# Tuning a nanobody against a DNA-packaging protein

A lone phenylalanine stands among tyrosines and acidic side chains on a mostly helical patch of our target, a DNA-packaging protein from Bacillaceae. The binder facing it is a nanobody.

Target sequence: MLDLDRIKGHLRIPHNLEDTEIQDYLDFAKQDVIEAVFDSQDPNLDMPKLEEDKLYQRAVIMLTTYYYENRMAISEVSQHESPFSVTHAIQTLRAHRDRYLCD

Starting nanobody: QVQLVESGGGLVQAGDSLRLSCAASGLNFFFYRMGWFRQAPGREREFVASITNLGTTYYGTDSVKGRFAISRDNAKNTMYLQMNSLKPEDTAVYYCAAKLRPSSSSEYDYWGQGTQVTVSS

This is the structural model for those sequences.
Amino acid sequence: MLDLDRIKGHLRIPHNLEDTEIQDYLDFAKQDVIEAVFDSQDPNLDMPKLEEDKLYQRAVIMLTTYYYENRMAISEVSQHESPFSVTHAIQTLRAHRDRYLCD
Amino acid sequence: QVQLVESGGGLVQAGDSLRLSCAASGLNFFFYRMGWFRQAPGREREFVASITNLGTTYYGTDSVKGRFAISRDNAKNTMYLQMNSLKPEDTAVYYCAAKLRPSSSSEYDYWGQGTQVTVSS
Repeated sequence: MLDLDRIKGHLRIPHNLEDTEIQDYLDFAKQDVIEAVFDSQDPNLDMPKLEEDKLYQRAVIMLTTYYYENRMAISEVSQHESPFSVTHAIQTLRAHRDRYLCD
Repeated sequence: QVQLVESGGGLVQAGDSLRLSCAASGLNFFFYRMGWFRQAPGREREFVASITNLGTTYYGTDSVKGRFAISRDNAKNTMYLQMNSLKPEDTAVYYCAAKLRPSSSSEYDYWGQGTQVTVSS
């Protein structure tokens, strides 16, 4: 299960001071990936199947990491180029999106 | 301080093309959904197109779909609207807008000053 504790483990964050912010980034990343992969015309998502998919989980982790590392929205201190590995993961998920649709 | 500055508007004839640009500063561009809106005199502001940080696009009406193309360049902090096959009814002030949280809502947090597009018959 991809949850806050797993994200904090990936980021190597040992404290709870930013839990609300990190949870928000995780939620944003999940929705952003779903919006990028699936069309509004698609049938209902099989959310349990999608959430267990390792490529989906990796895309969400990478995007959450990007949001967290660049959380200073006004500053250019952590400005990175677009997350290339996220783009590749999105393209692969799109190619197989019917696996995650009901029916 | 967040600034959105549109450019590329002008006077053209029906059937012509224009490319609008929106340069953004003072924000982390990747965190924002970007959108184009337009307003003709005496009419309410109308949604034209939006694009998510990951490149998913949405268009407001069937009349612009297929003729207009929204895009963004995250490295340049710039959003674009390619407008092809322009019609007199496309005449309006075009506004760039930015929203922090992805949404289908028309509620945007920041707005540019607008750029005039005039299409003569």

Nothing here is measured: the structures are computed, and every gain or loss in binding is a model's judgment of the interface. Numbering runs sequentially along each chain, with no antibody scheme. Each mutant builds on the best design so far, and its changes carry forward only if the prediction improves.

## N to Y at position 28, R to I at position 101

Problem: In CDR1, binder N28 hydrogen-bonds to the target's N70 backbone and rests on A73. In CDR3, R101 grazes target F28. Do Y28 and I101 improve affinity?

Solution: No, predicted affinity drops sharply. The model finds no reliable pose, so the lost hydrogen bond is only a suspect, and either change could be responsible.

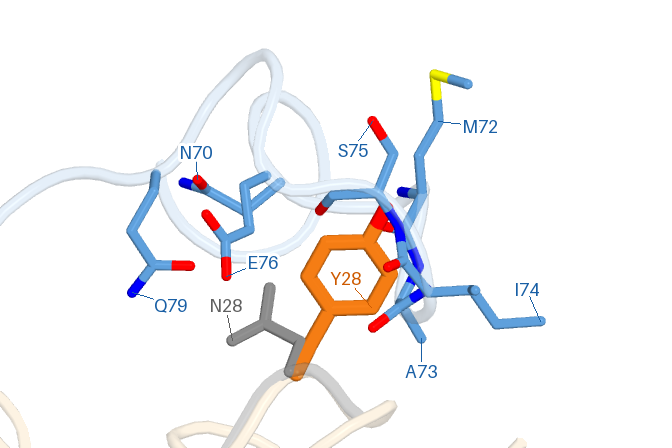
N to Y at position 28, overlaid on the earlier pose near target N70 and A73, with the old side chain gray, the new one orange and target residues blue. Here and below, any dashes link polar atoms that lie close in one sampled model; the text goes by what most predictions agree on, which may be fewer bonds.

## L to Q at position 54

Problem: Binder L54, in CDR2, nestles against target D32, A36, L63 and I90. Does glutamine impair binding?

Solution: Yes, predicted binding is badly impaired, with no convincing pose. A polar amide probably suits this largely greasy spot poorly.

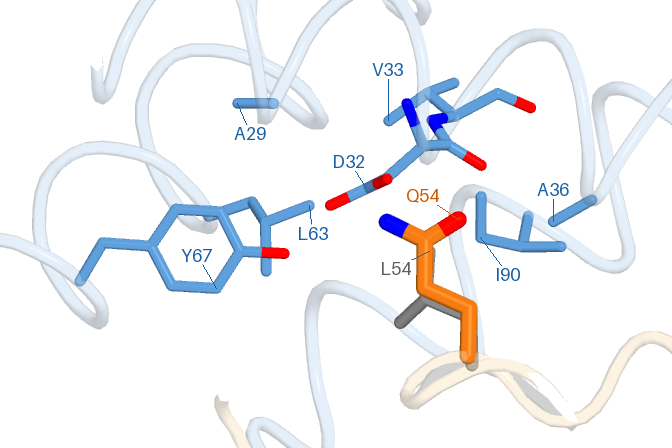
L to Q at position 54, overlaid on the earlier pose near target D32, L63 and I90.

## R to K at position 33

Problem: Binder R33, in CDR1, forms a salt bridge with target E35. How does lysine change binding?

Solution: It erodes predicted binding and leaves the pose uncertain. The charge stays, so arginine's reach or its broad hydrogen-bonding tip may matter.

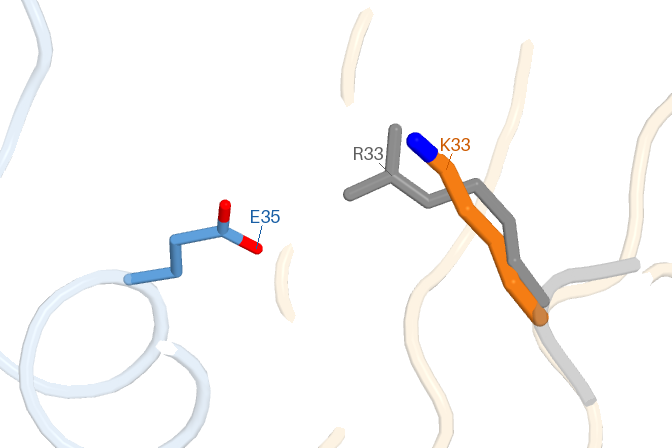
R to K at position 33, beside target E35.

## F to Y at position 30, F to V at position 31

Problem: In CDR1, binder F30 lies against target L63, Y66, Y67 and P83, while F31 meets Y67, N70 and R71. What happens with Y30 and V31?

Solution: Modelled binding gets much weaker, and no dependable pose emerges. Burying a hydroxyl or shrinking its neighbor could each hurt, and this mutant cannot separate them.

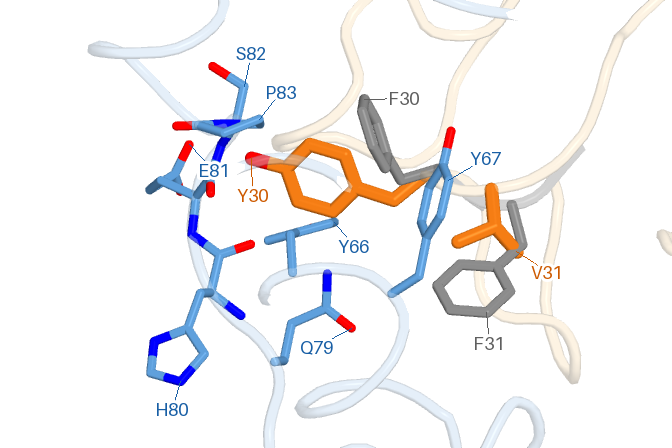
F to Y at position 30 and F to V at position 31, overlaid on the earlier pose near target Y66, Y67 and P83.

## T to V at position 56

Problem: Binder T56, in CDR2, hydrogen-bonds to the backbone of target E35. Does valine improve affinity?

Solution: No, predicted affinity is steady, so threonine stays. The similarly shaped valine rests against target E35 and A36, perhaps offsetting the lost bond.

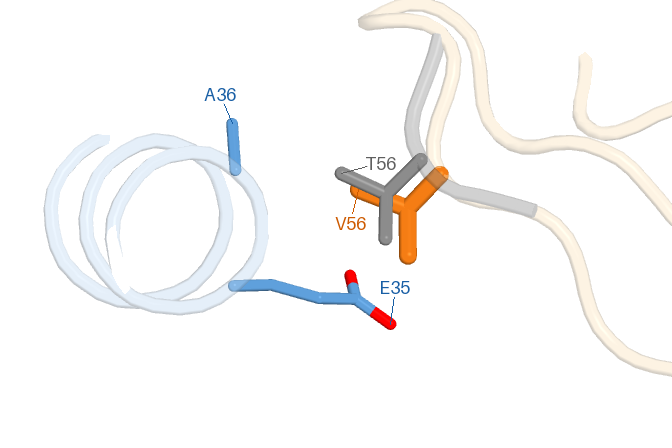
T to V at position 56, beside target E35 and A36.

## T to Y at position 56

Problem: Does trading the same threonine, bonded to target E35's backbone, for tyrosine impair binding?

Solution: Yes, computed binding suffers. The pose is unresolved, but since valine is tolerated, bulk is a likelier cause than the missing bond.

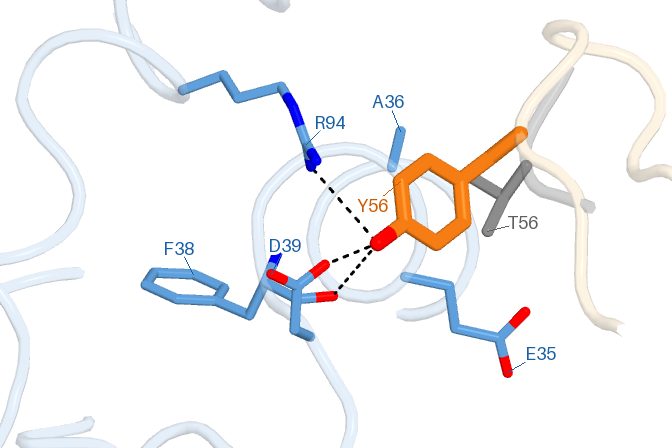
T to Y at position 56, near target E35, A36 and F38.

## L to V at position 54

Problem: Binder L54 touches target D32, A36, L63 and I90. What does valine do to binding?

Solution: It weakens predicted binding, leaving no trustworthy pose. Valine is still hydrophobic but may be too short to reach leucine's partners.

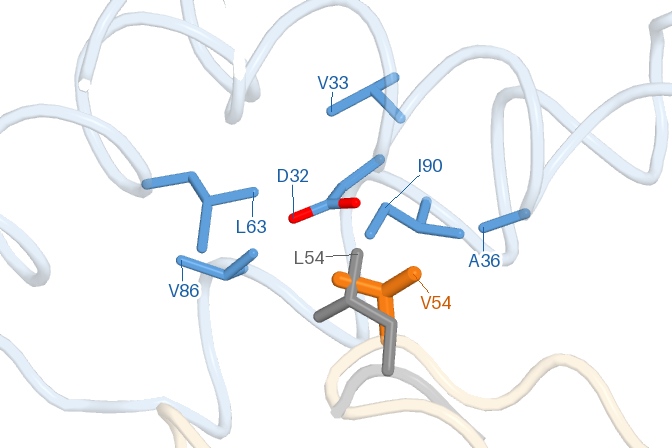
L to V at position 54, near target D32, A36, L63 and I90.

## N to R at position 53

Problem: Binder N53, in CDR2, hydrogen-bonds to target Y67. What happens if we go with arginine?

Solution: Predicted binding improves, and R53 is kept. It lies against target F28 and forms a salt bridge with D32, so its long stem and charged tip both seem useful.

The pose also shifts. Binder F31 now meets target Y25, binder L100 meets target F28, and binder R101 pairs with target D24. Meanwhile, binder F30 and L54 let go of target L63 and A36, respectively.

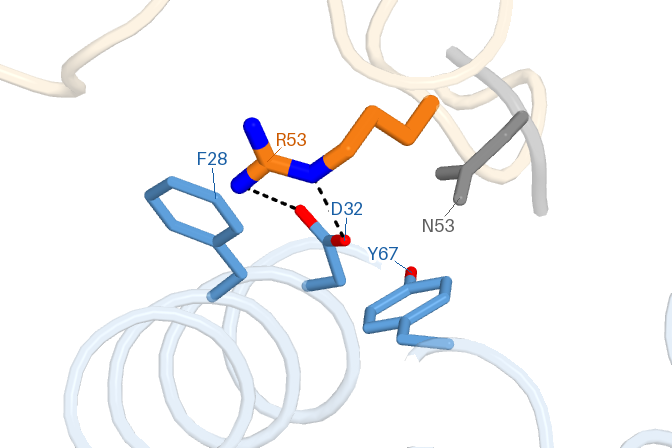
N to R at position 53, beside target F28, D32 and Y67.

## F to L at position 30

Problem: Binder F30 now rests on target Y66 and Y67. Does leucine improve affinity?

Solution: Yes, predicted affinity improves, and L30 joins the best design so far. It keeps both tyrosines and adds target N70, whose backbone gains a hydrogen bond from binder N28. A smaller side chain may let the loop settle closer.

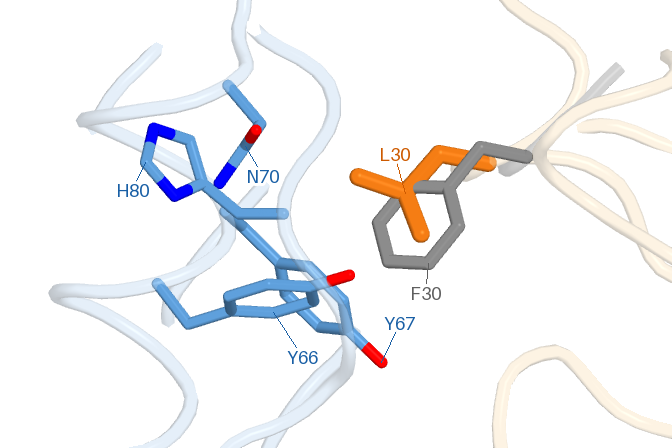
F to L at position 30, beside target Y66, Y67 and N70.

## R to G at position 53

Problem: Binder R53 touches target F28 and Y67, hydrogen-bonds to Q31 and pairs with D32. Does glycine impair binding?

Solution: Yes, predicted binding falls steeply. G53 holds no lasting contact, and binder R101 loses its salt bridge to target D24. A new hydrogen bond from framework N77 to the target's S75 backbone apparently cannot compensate.

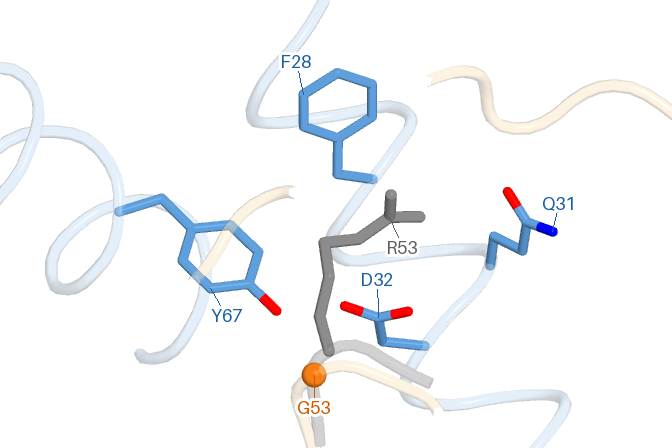
R to G at position 53, near target F28, Q31, D32 and Y67.

## N to V at position 28, L to Q at position 54

Problem: Binder N28 bonds to the target backbone at N70 and R71, and binder L54 contacts target D32 and L63. How do V28 and Q54 change binding?

Solution: They erode modelled binding severely, and the pose becomes unreliable. Q54 hurts on its own in the starting design, so it may suffice here. Valine's share is unknown.

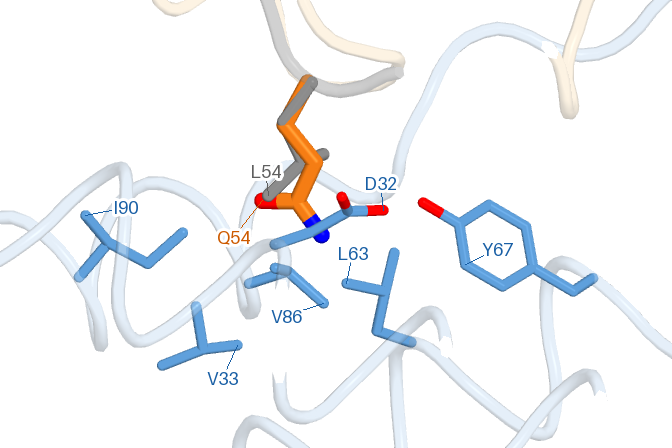
L to Q at position 54, overlaid on the earlier pose near target D32 and L63.

## F to L at position 31, P to Q at position 102

Problem: Binder F31 contacts target Y25, F28, Y67 and R71, while P102, in CDR3, leans on target Q31. What happens when the binder gets L31 and Q102?

Solution: Predicted binding improves, and both changes carry forward. L31 retains target Y25 and Y67, and Q102 just brushes target E35. Binder R33 gains a salt bridge to target D32, while binder L30 loses target Y66. The new bridge may explain the gain, but neither change can claim it alone.

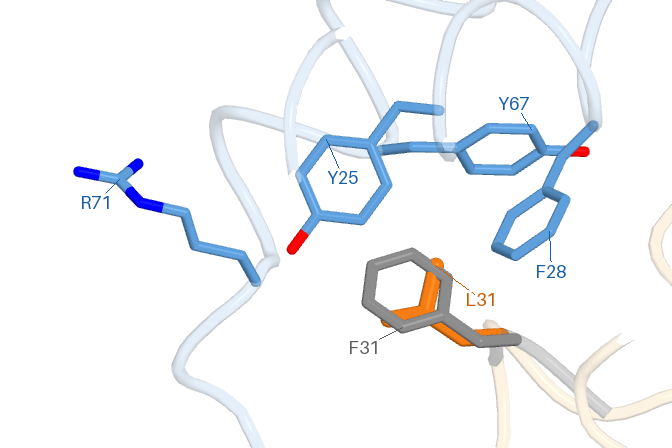
F to L at position 31, near target Y25, F28, Y67 and R71.

## L to P at position 30

Problem: Binder L30 sits against target Y67 and N70. Does proline improve affinity?

Solution: No, computed affinity plunges, with no credible pose. Proline's rigid ring may distort CDR1, and it lacks the reach of leucine or phenylalanine.

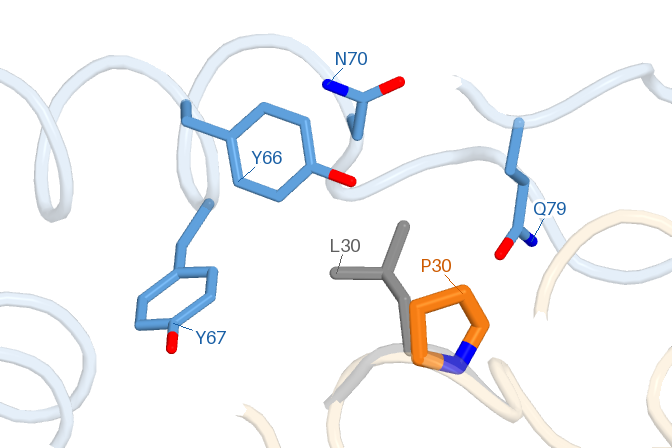
L to P at position 30, overlaid on the earlier pose near target Y66, Y67 and N70.

## L to R at position 54

Problem: Binder L54 touches target D32 and L63. Does arginine impair binding?

Solution: Yes, predicted binding is greatly impaired, and the model cannot place the binder confidently. Despite the nearby acid, this position seems to need leucine's size and greasiness, as glutamine and valine also suggest.

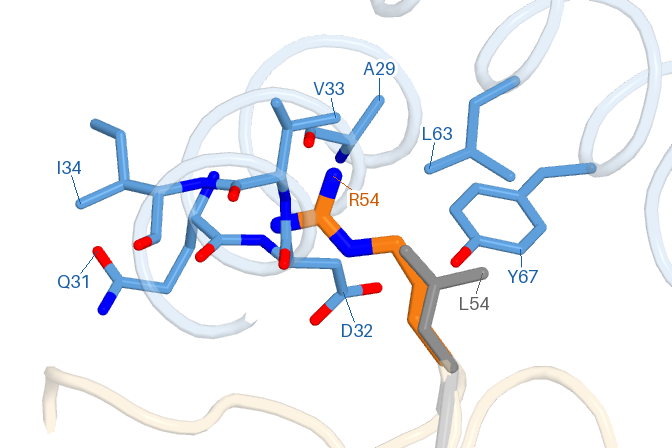
L to R at position 54, overlaid on the earlier pose near target D32, V33 and L63.

## R to K at position 33, T to S at position 56

Problem: Binder R33 forms salt bridges with target D32 and E35, while T56 now only skims E35 and A36. How do K33 and S56 affect binding?

Solution: They erode predicted binding. K33 keeps target E35 but loses D32. Binder S56 bonds to E35's backbone, and binder T52 also gains contact with E35. The lost bridge is the likely cost, in line with the earlier lysine mutant.

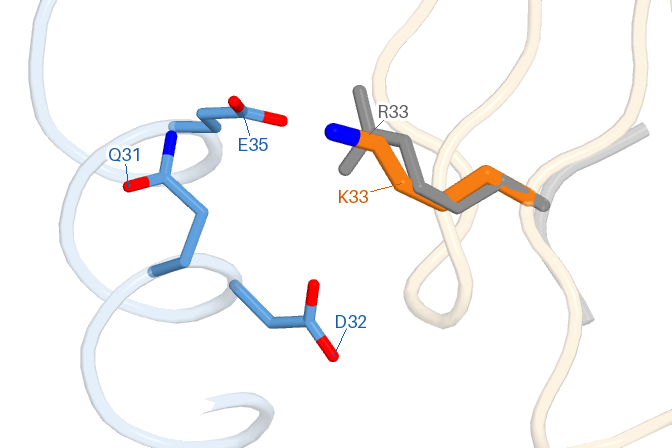
R to K at position 33, near target Q31, D32 and E35.

## L to T at position 27, L to I at position 100

Problem: Binder L27, in CDR1, grazes target I74, and L100, in CDR3, rests on target F28. What happens with T27 and I100?

Solution: Expected binding gets far weaker, with no reliable pose to explain why. Both new side chains branch next to the backbone, which might disturb either loop.

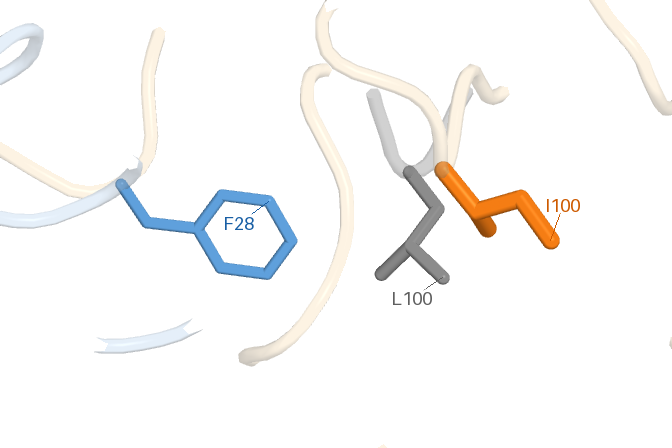
L to I at position 100, overlaid on the earlier pose beside target F28.

## R to L at position 53

Problem: Binder R53 lies against target F28 and Y67 and pairs with D32. Does leucine improve affinity?

Solution: No, predicted affinity drops sharply. L53 keeps only target Y67, and the pose shifts. Binder L30 trades target Y67 for Y66, binder L54 and R101 pick up target A36 and D32 respectively, and binder N28 loses its bonds to the target backbone. Hydrophobic contact alone seems unable to replace arginine's reach and charge.

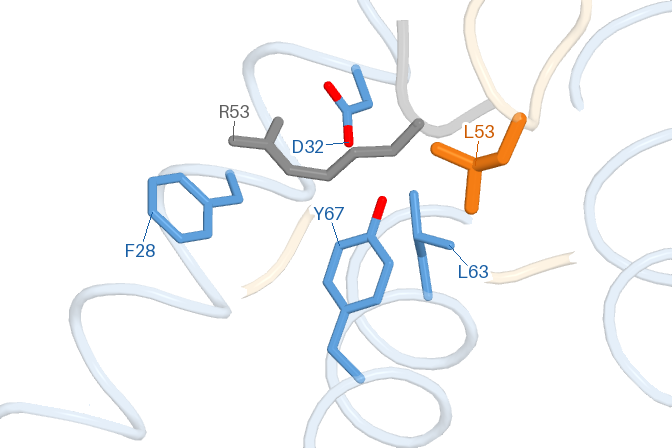
R to L at position 53, near target F28, D32 and Y67.

## L to I at position 27

Problem: Binder L27 makes only glancing contact with target I74. Does isoleucine impair binding?

Solution: No, predicted binding is left intact, and with no gain, leucine stays. I27 touches target I74 just as lightly, so there is probably little at stake in this swap.

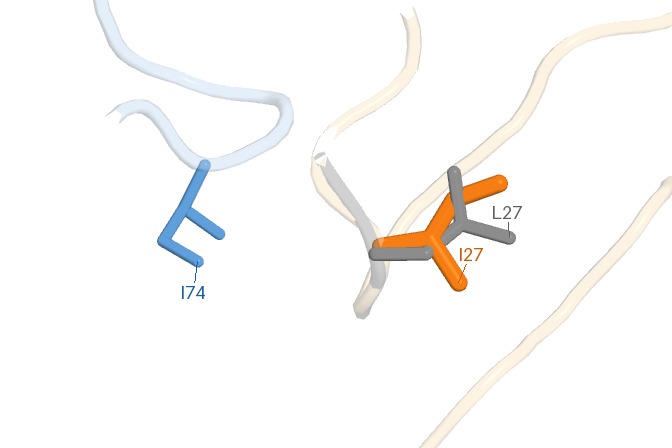
L to I at position 27, beside target I74.

## N to E at position 28

Problem: Binder N28 hydrogen-bonds to the target backbone at N70 and R71. How does glutamate change binding?

Solution: It erodes predicted binding heavily, leaving the pose in doubt. Glutamate is longer and, when charged, cannot donate hydrogen bonds, so it probably sits poorly against backbone carbonyls.

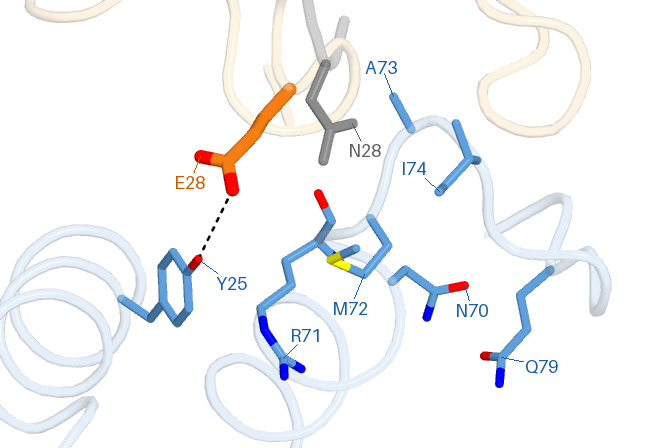
N to E at position 28, near target N70, R71 and M72.

## The resulting design

The best design overall carries F to L at position 30, F to L at position 31, N to R at position 53 and P to Q at position 102. Its predicted binding is far better than the starting nanobody's, though confidence in the modelled interface is only moderate.

Final nanobody: QVQLVESGGGLVQAGDSLRLSCAASGLNFLLYRMGWFRQAPGREREFVASITRLGTTYYGTDSVKGRFAISRDNAKNTMYLQMNSLKPEDTAVYYCAAKLRQSSSSEYDYWGQGTQVTVSS

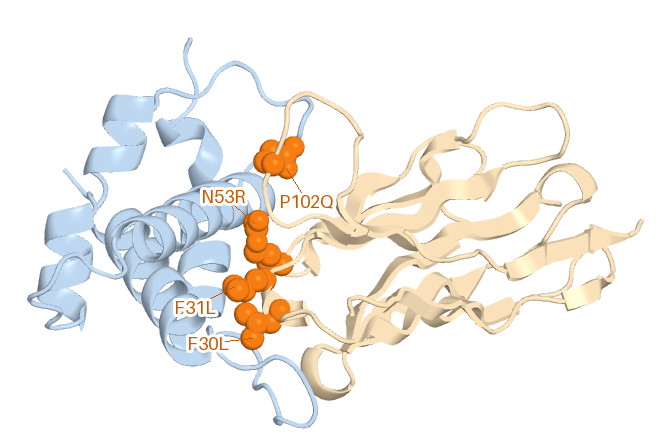
The final complex, with the target pale blue, the binder pale orange and side chains that differ from the start as orange spheres.

## What this target wants from a binder

The predictions favor arginines facing the target's acidic residues. Binder R53 pairs with target D32 while lying against F28 and Y67, and binder R33 spans target D32 and E35. Binder R101 pairs with target D24, though no mutant tests it alone.

Beside these charges, the predictions favor leucines: binder L54 against target D32 and L63, and binder L30 against target Y67 and N70. Binder L31, on target Y25 and Y67, and L100, on target F28, fit the pattern, but their evidence comes from paired changes.

At binder position 28, the preference is for asparagine, a small amide that bonds to the target's N70 and R71 backbone. Binder Y58 and framework N77 add untested hydrogen bonds to target E35 and the I74 backbone, respectively.

Isoleucine at binder position 27 and valine at 56 appear tolerated. The changes to avoid, on these predictions, are glycine or leucine at 53, a polar, charged or shorter side chain at 54, lysine at 33, proline at 30, glutamate at 28 and bulky tyrosine at 56.